The starting design is a nanobody that rests its CDR2 and CDR3 loops against a largely helical patch of its target, a bacterial nucleotidyltransferase family protein. All structures and outcomes here are computed predictions, untested by experiment.

Target sequence: MKPAQTRHDVLDRLATNWSAIHARGVDRLGLFGSFARDDAHAHSDVDLLVYFRPDEKTYANLFELSERLKALLGRKVELVTPESVSGELLARILEEVTDIAGPPGTTSATC

Starting nanobody: EVQLVESGGGLVQAGGSLRLSCVASGITVSKSAFAWYRQPPGNERDWVATIYEEYIFYADSVKGRFTVSRDNAKNTLYLQMNSLEPEDTATYYCWDIINKIWGQGTLVTVSS

Residues are numbered sequentially along each chain, not by an antibody scheme. The binder's framework Trp47 and CDR2 Thr50 sit over target Gly87. Further along CDR2, Tyr52 and Glu53 reach target Arg28, while Tyr55 and Phe57 lie against target Pro82 and Glu83, respectively. CDR3 meets the target helix bearing Ala91, Leu94 and Glu95. Each mutant is built from and compared with the baseline, the best design so far.

How would K100E change the interaction with the target? It is predicted to weaken it, so the baseline stays. The binder's Lys100, in CDR3, hydrogen-bonds to the backbone of target Glu95, and the mutant has no reliable pose. Glutamate cannot donate that bond and probably repels the nearby acid.

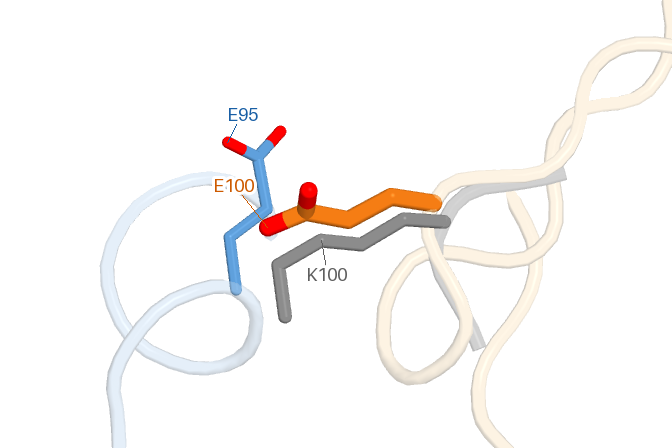
K100E near target Glu95, overlaid on the earlier pose, with the old side chain gray, the new one orange and the target blue. Here and below, any dashes link polar atoms that lie close in one sampled model; the discussion ignores those that don't recur across predictions.

How does the F57K mutant compare with the baseline in affinity? It far outperforms it in the prediction and becomes the baseline. Phe57 only leaned on target Glu83, Gly87 and Leu90. Lysine still touches Gly87 and Leu90 but adds hydrogen bonds to the backbone of target Pro82, Glu83 and Val85. Its amine likely satisfies carbonyl oxygens where a short helix ends, which a phenyl ring cannot do. The binder's Tyr55 also gains contact with target Glu83.

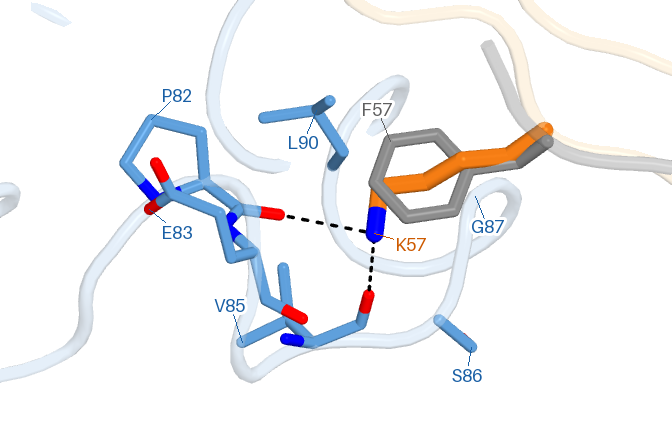
F57K with target Pro82, Glu83, Val85, Gly87 and Leu90.

Does the nanobody bind better with Y52D and E53V? No, it is predicted to bind far worse, and both are dropped. Tyr52 hydrogen-bonded to target Arg28 and Tyr51 and rested on Leu94, while Glu53 formed a salt bridge with that arginine. No dependable pose emerges. Losing either the ring or the charge pair could be responsible.

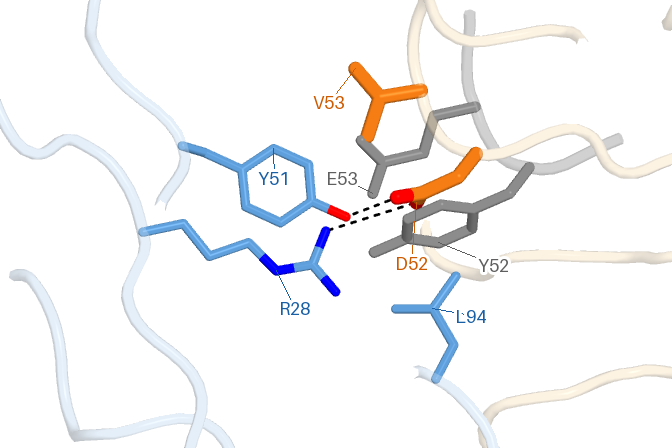
Y52D and E53V with target Arg28, Tyr51 and Leu94.

How does a mutant carrying Y55W and I98Y bind relative to the baseline? It is modelled as binding more tightly, and both changes are kept. Trp55 preserves the tyrosine's packing on target Tyr51, Pro82 and Glu83 and adds a hydrogen bond to Glu83. In CDR3, Tyr98 lies on target Leu94 as isoleucine did. The new bond is a plausible cause, but the two changes cannot be credited separately.

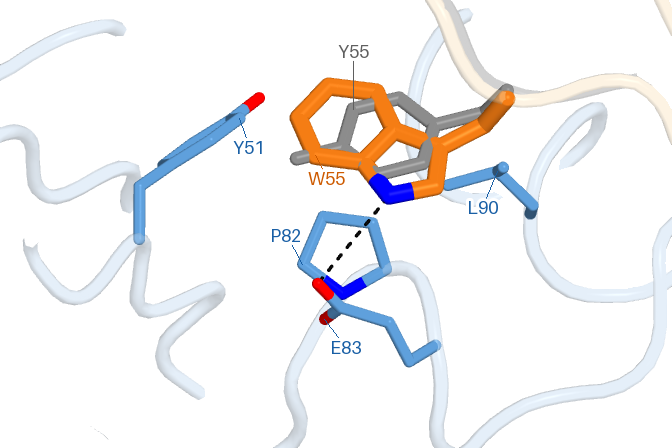
Y55W with target Tyr51, Pro82 and Glu83.

Do W55Y and K57R cost anything in binding? Yes, a large loss is predicted, and the baseline stands. The mutant finds no trustworthy pose to replace the contacts of Trp55 and Lys57 around target Pro82 and Glu83. Tyr55 worked alongside Lys57 earlier, so suspicion falls on arginine, whose broad tip may not fit where the amine does.

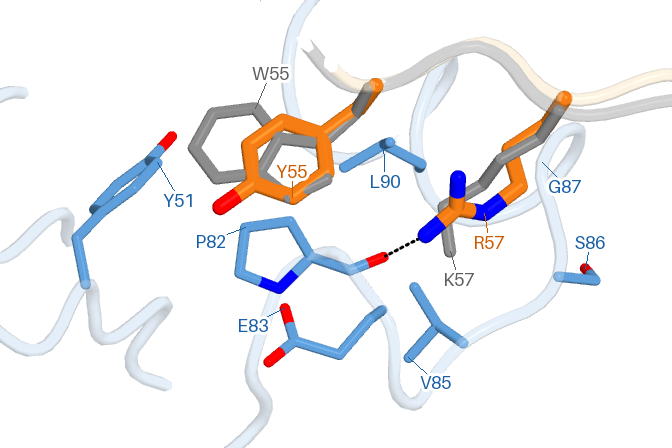
K57R and W55Y with target Tyr51, Pro82, Glu83 and Val85.

What would K57N and W95N do to the interaction? They are expected to weaken it greatly, and neither is kept. Asn57 touches only target Gly87, apparently too short for lysine's backbone bonds. The binder's Trp95, in CDR3, hydrogen-bonded to and lay against target Glu95, whereas asparagine makes no lasting contact. The pose shifts, and the binder's Tyr52 loses its bond to target Arg28.

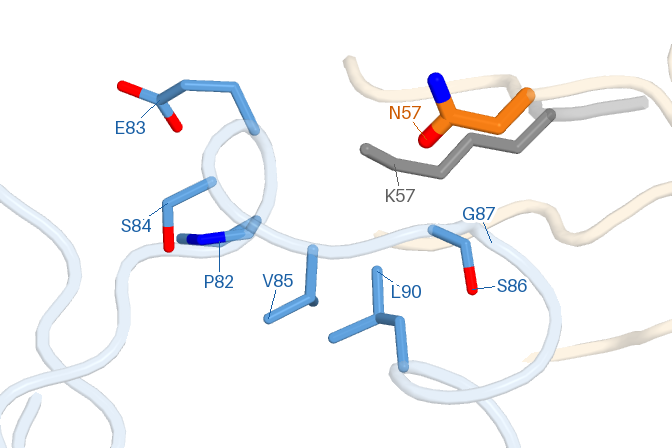
K57N with target Pro82, Glu83, Val85 and Gly87.

Where does a mutant with W55D and W95E stand in affinity? It falls far short of the baseline in the prediction and is set aside. The tryptophans hydrogen-bonded to target Glu83 and Glu95, respectively, and without them the pose is uncertain. Each change replaces a large ring with an acid near another acid, so lost packing and repulsion probably both contribute.

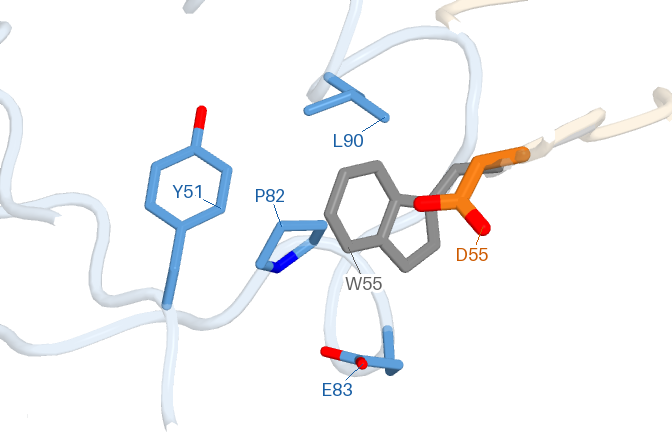
W55D overlaid on the earlier pose, with target Tyr51, Pro82 and Glu83.

Is binding better with Y52H? Yes, the prediction improves, and this mutant becomes the baseline. Histidine retains the hydrogen bond to target Tyr51 and the contact with Leu94, but gives up the bond to Arg28 and the packing on Tyr51. A smaller polar ring may fit more comfortably, though the contacts alone do not explain the gain.

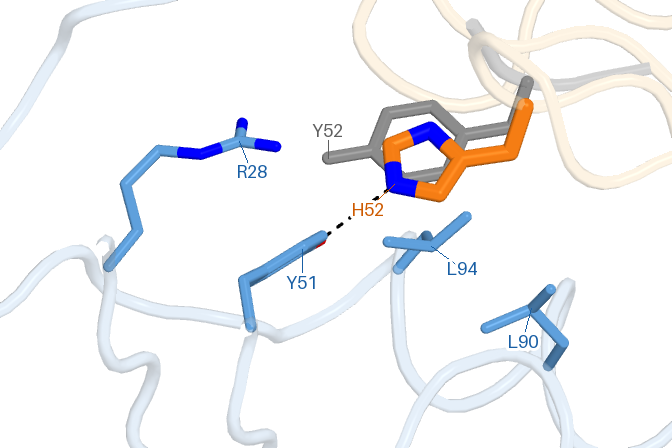
Y52H with target Arg28, Tyr51 and Leu94.

How does the W55H mutant bind beside the baseline? It is computed to bind more weakly, so tryptophan stays. His55 touches only target Pro82, losing Tyr51 and Glu83 along with the hydrogen bond. Its ring seems too small to span this surface.

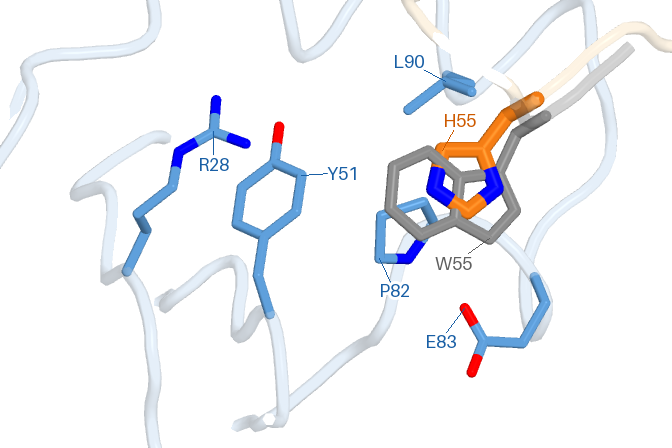
W55H with target Tyr51, Pro82 and Glu83.

Does I97M come at a cost in binding? Yes, the predicted cost is large, and isoleucine remains. Both side chains at this CDR3 position contact target Ala91, Leu94 and Glu95, so local contacts say little. Elsewhere, the binder's His52 gains packing on target Tyr51, but Lys57 loses its bond to the target's Glu83 backbone. The longer, more flexible methionine may disturb how the binder sits.

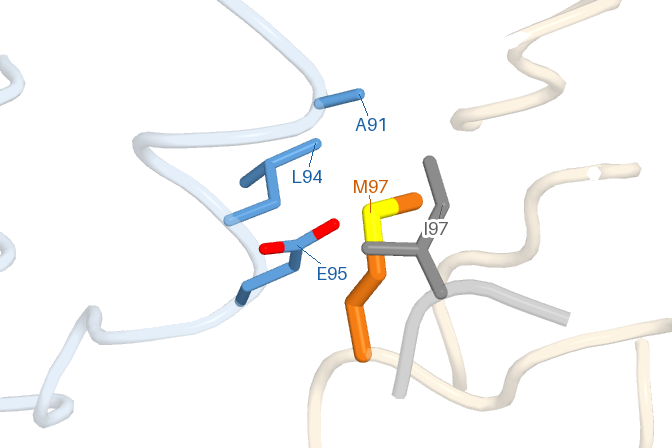
I97M with target Ala91, Leu94 and Glu95.

How would T50S and W55F alter the interaction? They would weaken it sharply, by the prediction, and both are discarded. Ser50 keeps threonine's hydrogen bond to the backbone of target Gly87 but, lacking the methyl group, no longer packs on Gly87 or Leu90. Phe55 holds target Tyr51 and Pro82 but loses Glu83, having no donor to offer it. Either loss could matter.

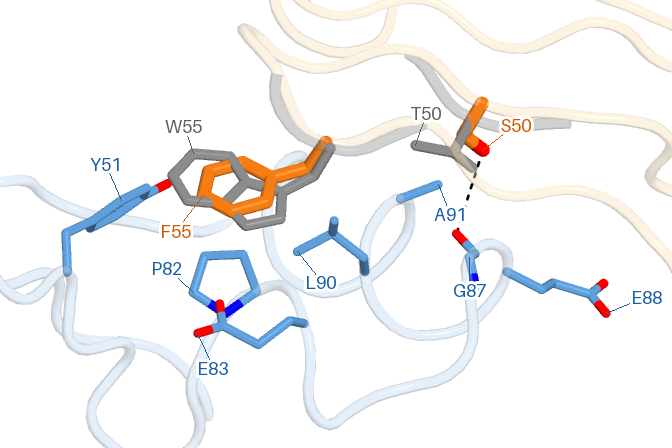
W55F and T50S with target Tyr51, Pro82, Glu83, Gly87 and Leu90.

How does the affinity of the W55G mutant compare? It is predicted to fall well below that of the baseline, which stays. Glycine makes no stable contact where tryptophan covered target Tyr51, Pro82 and Glu83. The binder's Lys57 also loses its bond to the target's Glu83 backbone, suggesting that the ring helps hold its neighbor in place. New packing by the binder's Thr50 and His52 does not compensate.

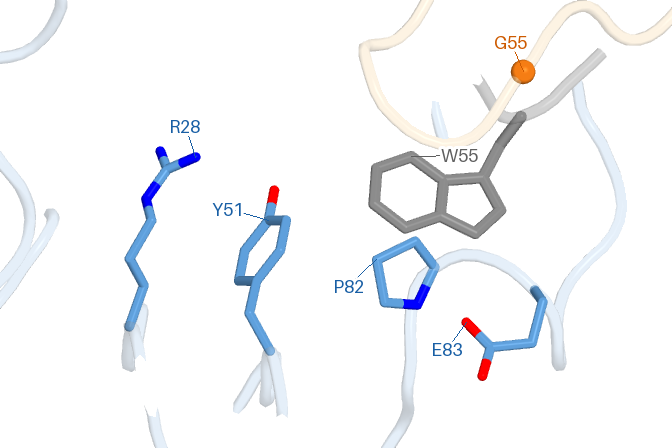
W55G with target Tyr51, Pro82 and Glu83.

Does the nanobody bind better with T50Y? No, far worse in the prediction, so threonine is retained. Thr50 fits closely against target Gly87 and Leu90, and the mutant yields no credible pose. Glycine lets the binder approach the helix backbone, probably leaving no room for an aromatic ring.

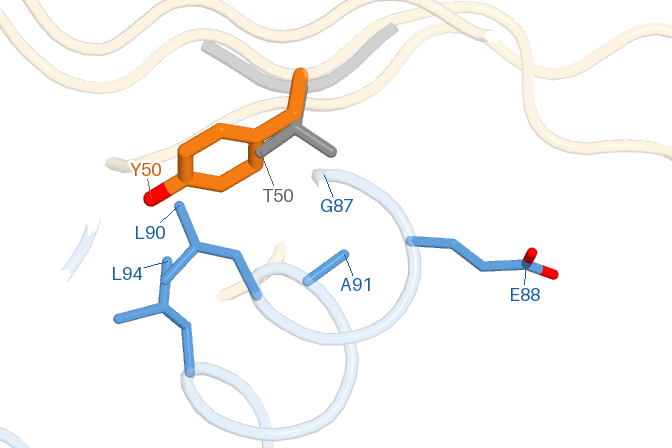
T50Y overlaid on the earlier pose, with target Gly87 and Leu90.

How does the H52I mutant bind compared with the baseline? It is modelled as binding much more weakly and is not kept. His52 hydrogen-bonded to target Tyr51 and touched Leu94, while the mutant has no well-defined pose. Isoleucine lacks both the flat ring and the polar group that histidine and tyrosine share, and either may be needed.

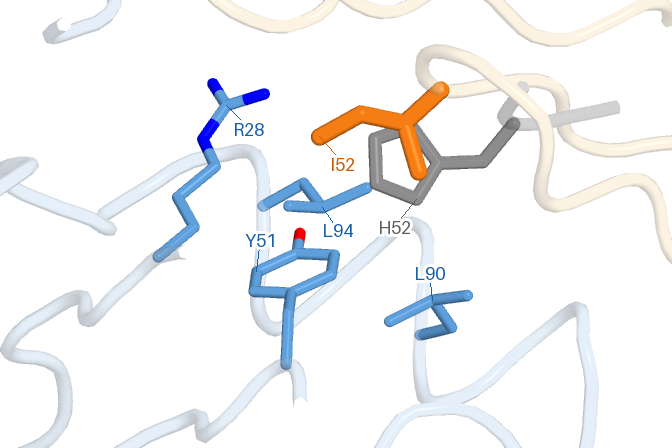
H52I with target Arg28, Tyr51 and Leu94.

Is any binding lost with K57D? Yes, a great deal is predicted to be lost, so lysine stays. Aspartate cannot donate hydrogen bonds to the backbone of target Pro82, Glu83 and Val85, and would likely be repelled there. The binder adopts a different pose, with Asp57 forming salt bridges to target Arg24 and Arg68, which do not make up for the original contacts.

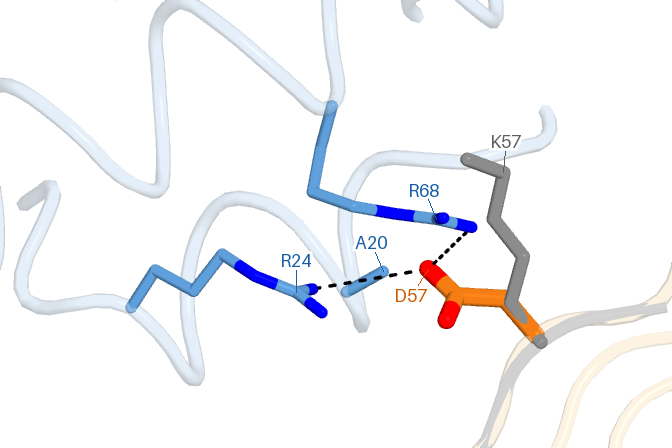
K57D with the old binder overlaid on the new pose, near target Arg24 and Arg68.

How would I97V and Y98N affect the interaction? They are expected to weaken it, and the baseline holds. Val97 still meets target Ala91, Leu94 and Glu95, but Asn98 only grazes the Leu94 that tyrosine rested on. A small polar side chain probably covers leucine poorly, although the shorter valine may share the blame.

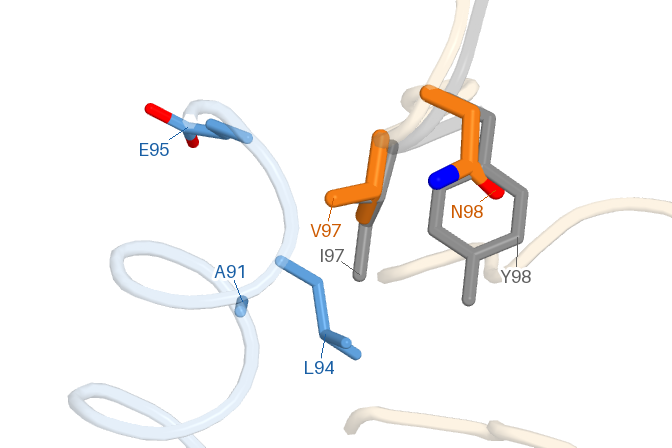
I97V and Y98N with target Ala91, Leu94 and Glu95.

The best design overall carries Y52H, Y55W, F57K and I98Y. It is predicted to bind far better than the start, with a confidently modelled interface.

Final nanobody: EVQLVESGGGLVQAGGSLRLSCVASGITVSKSAFAWYRQPPGNERDWVATIHEEWIKYADSVKGRFTVSRDNAKNTLYLQMNSLEPEDTATYYCWDIYNKIWGQGTLVTVSS

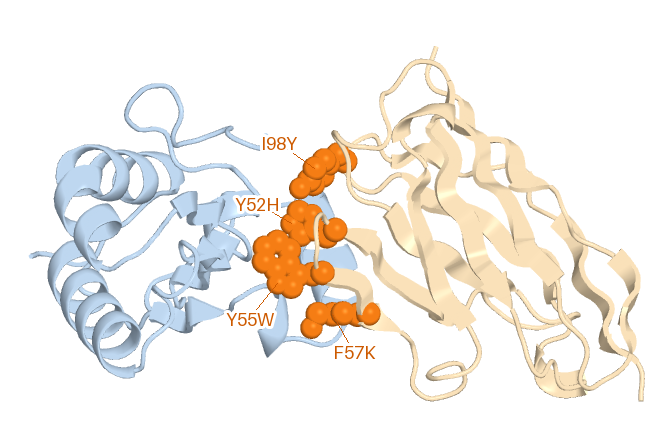
The final complex, with the target pale blue, the binder pale orange and the side chains that differ from the start as orange spheres.

For this target, the predictions favor a binder with lysine at 57, bonding to the backbone of target Pro82, Glu83 and Val85, and tryptophan at 55, covering target Tyr51, Pro82 and Glu83. They favor compact threonine at 50 against target Gly87 and a polar ring at 52, with histidine ahead of tyrosine. In CDR3 they favor isoleucine at 97, probably a large hydrophobic side chain at 98 over target Leu94, and hydrogen-bond donors facing target Glu95, here Trp95 and Lys100. The binder's Trp47 and its Glu53, paired with target Arg28, persist, though neither is changed alone. The predictions argue against acids near target Glu83 and Glu95, bulk at binder position 50, smaller side chains at 55, isoleucine at 52 and methionine at 97.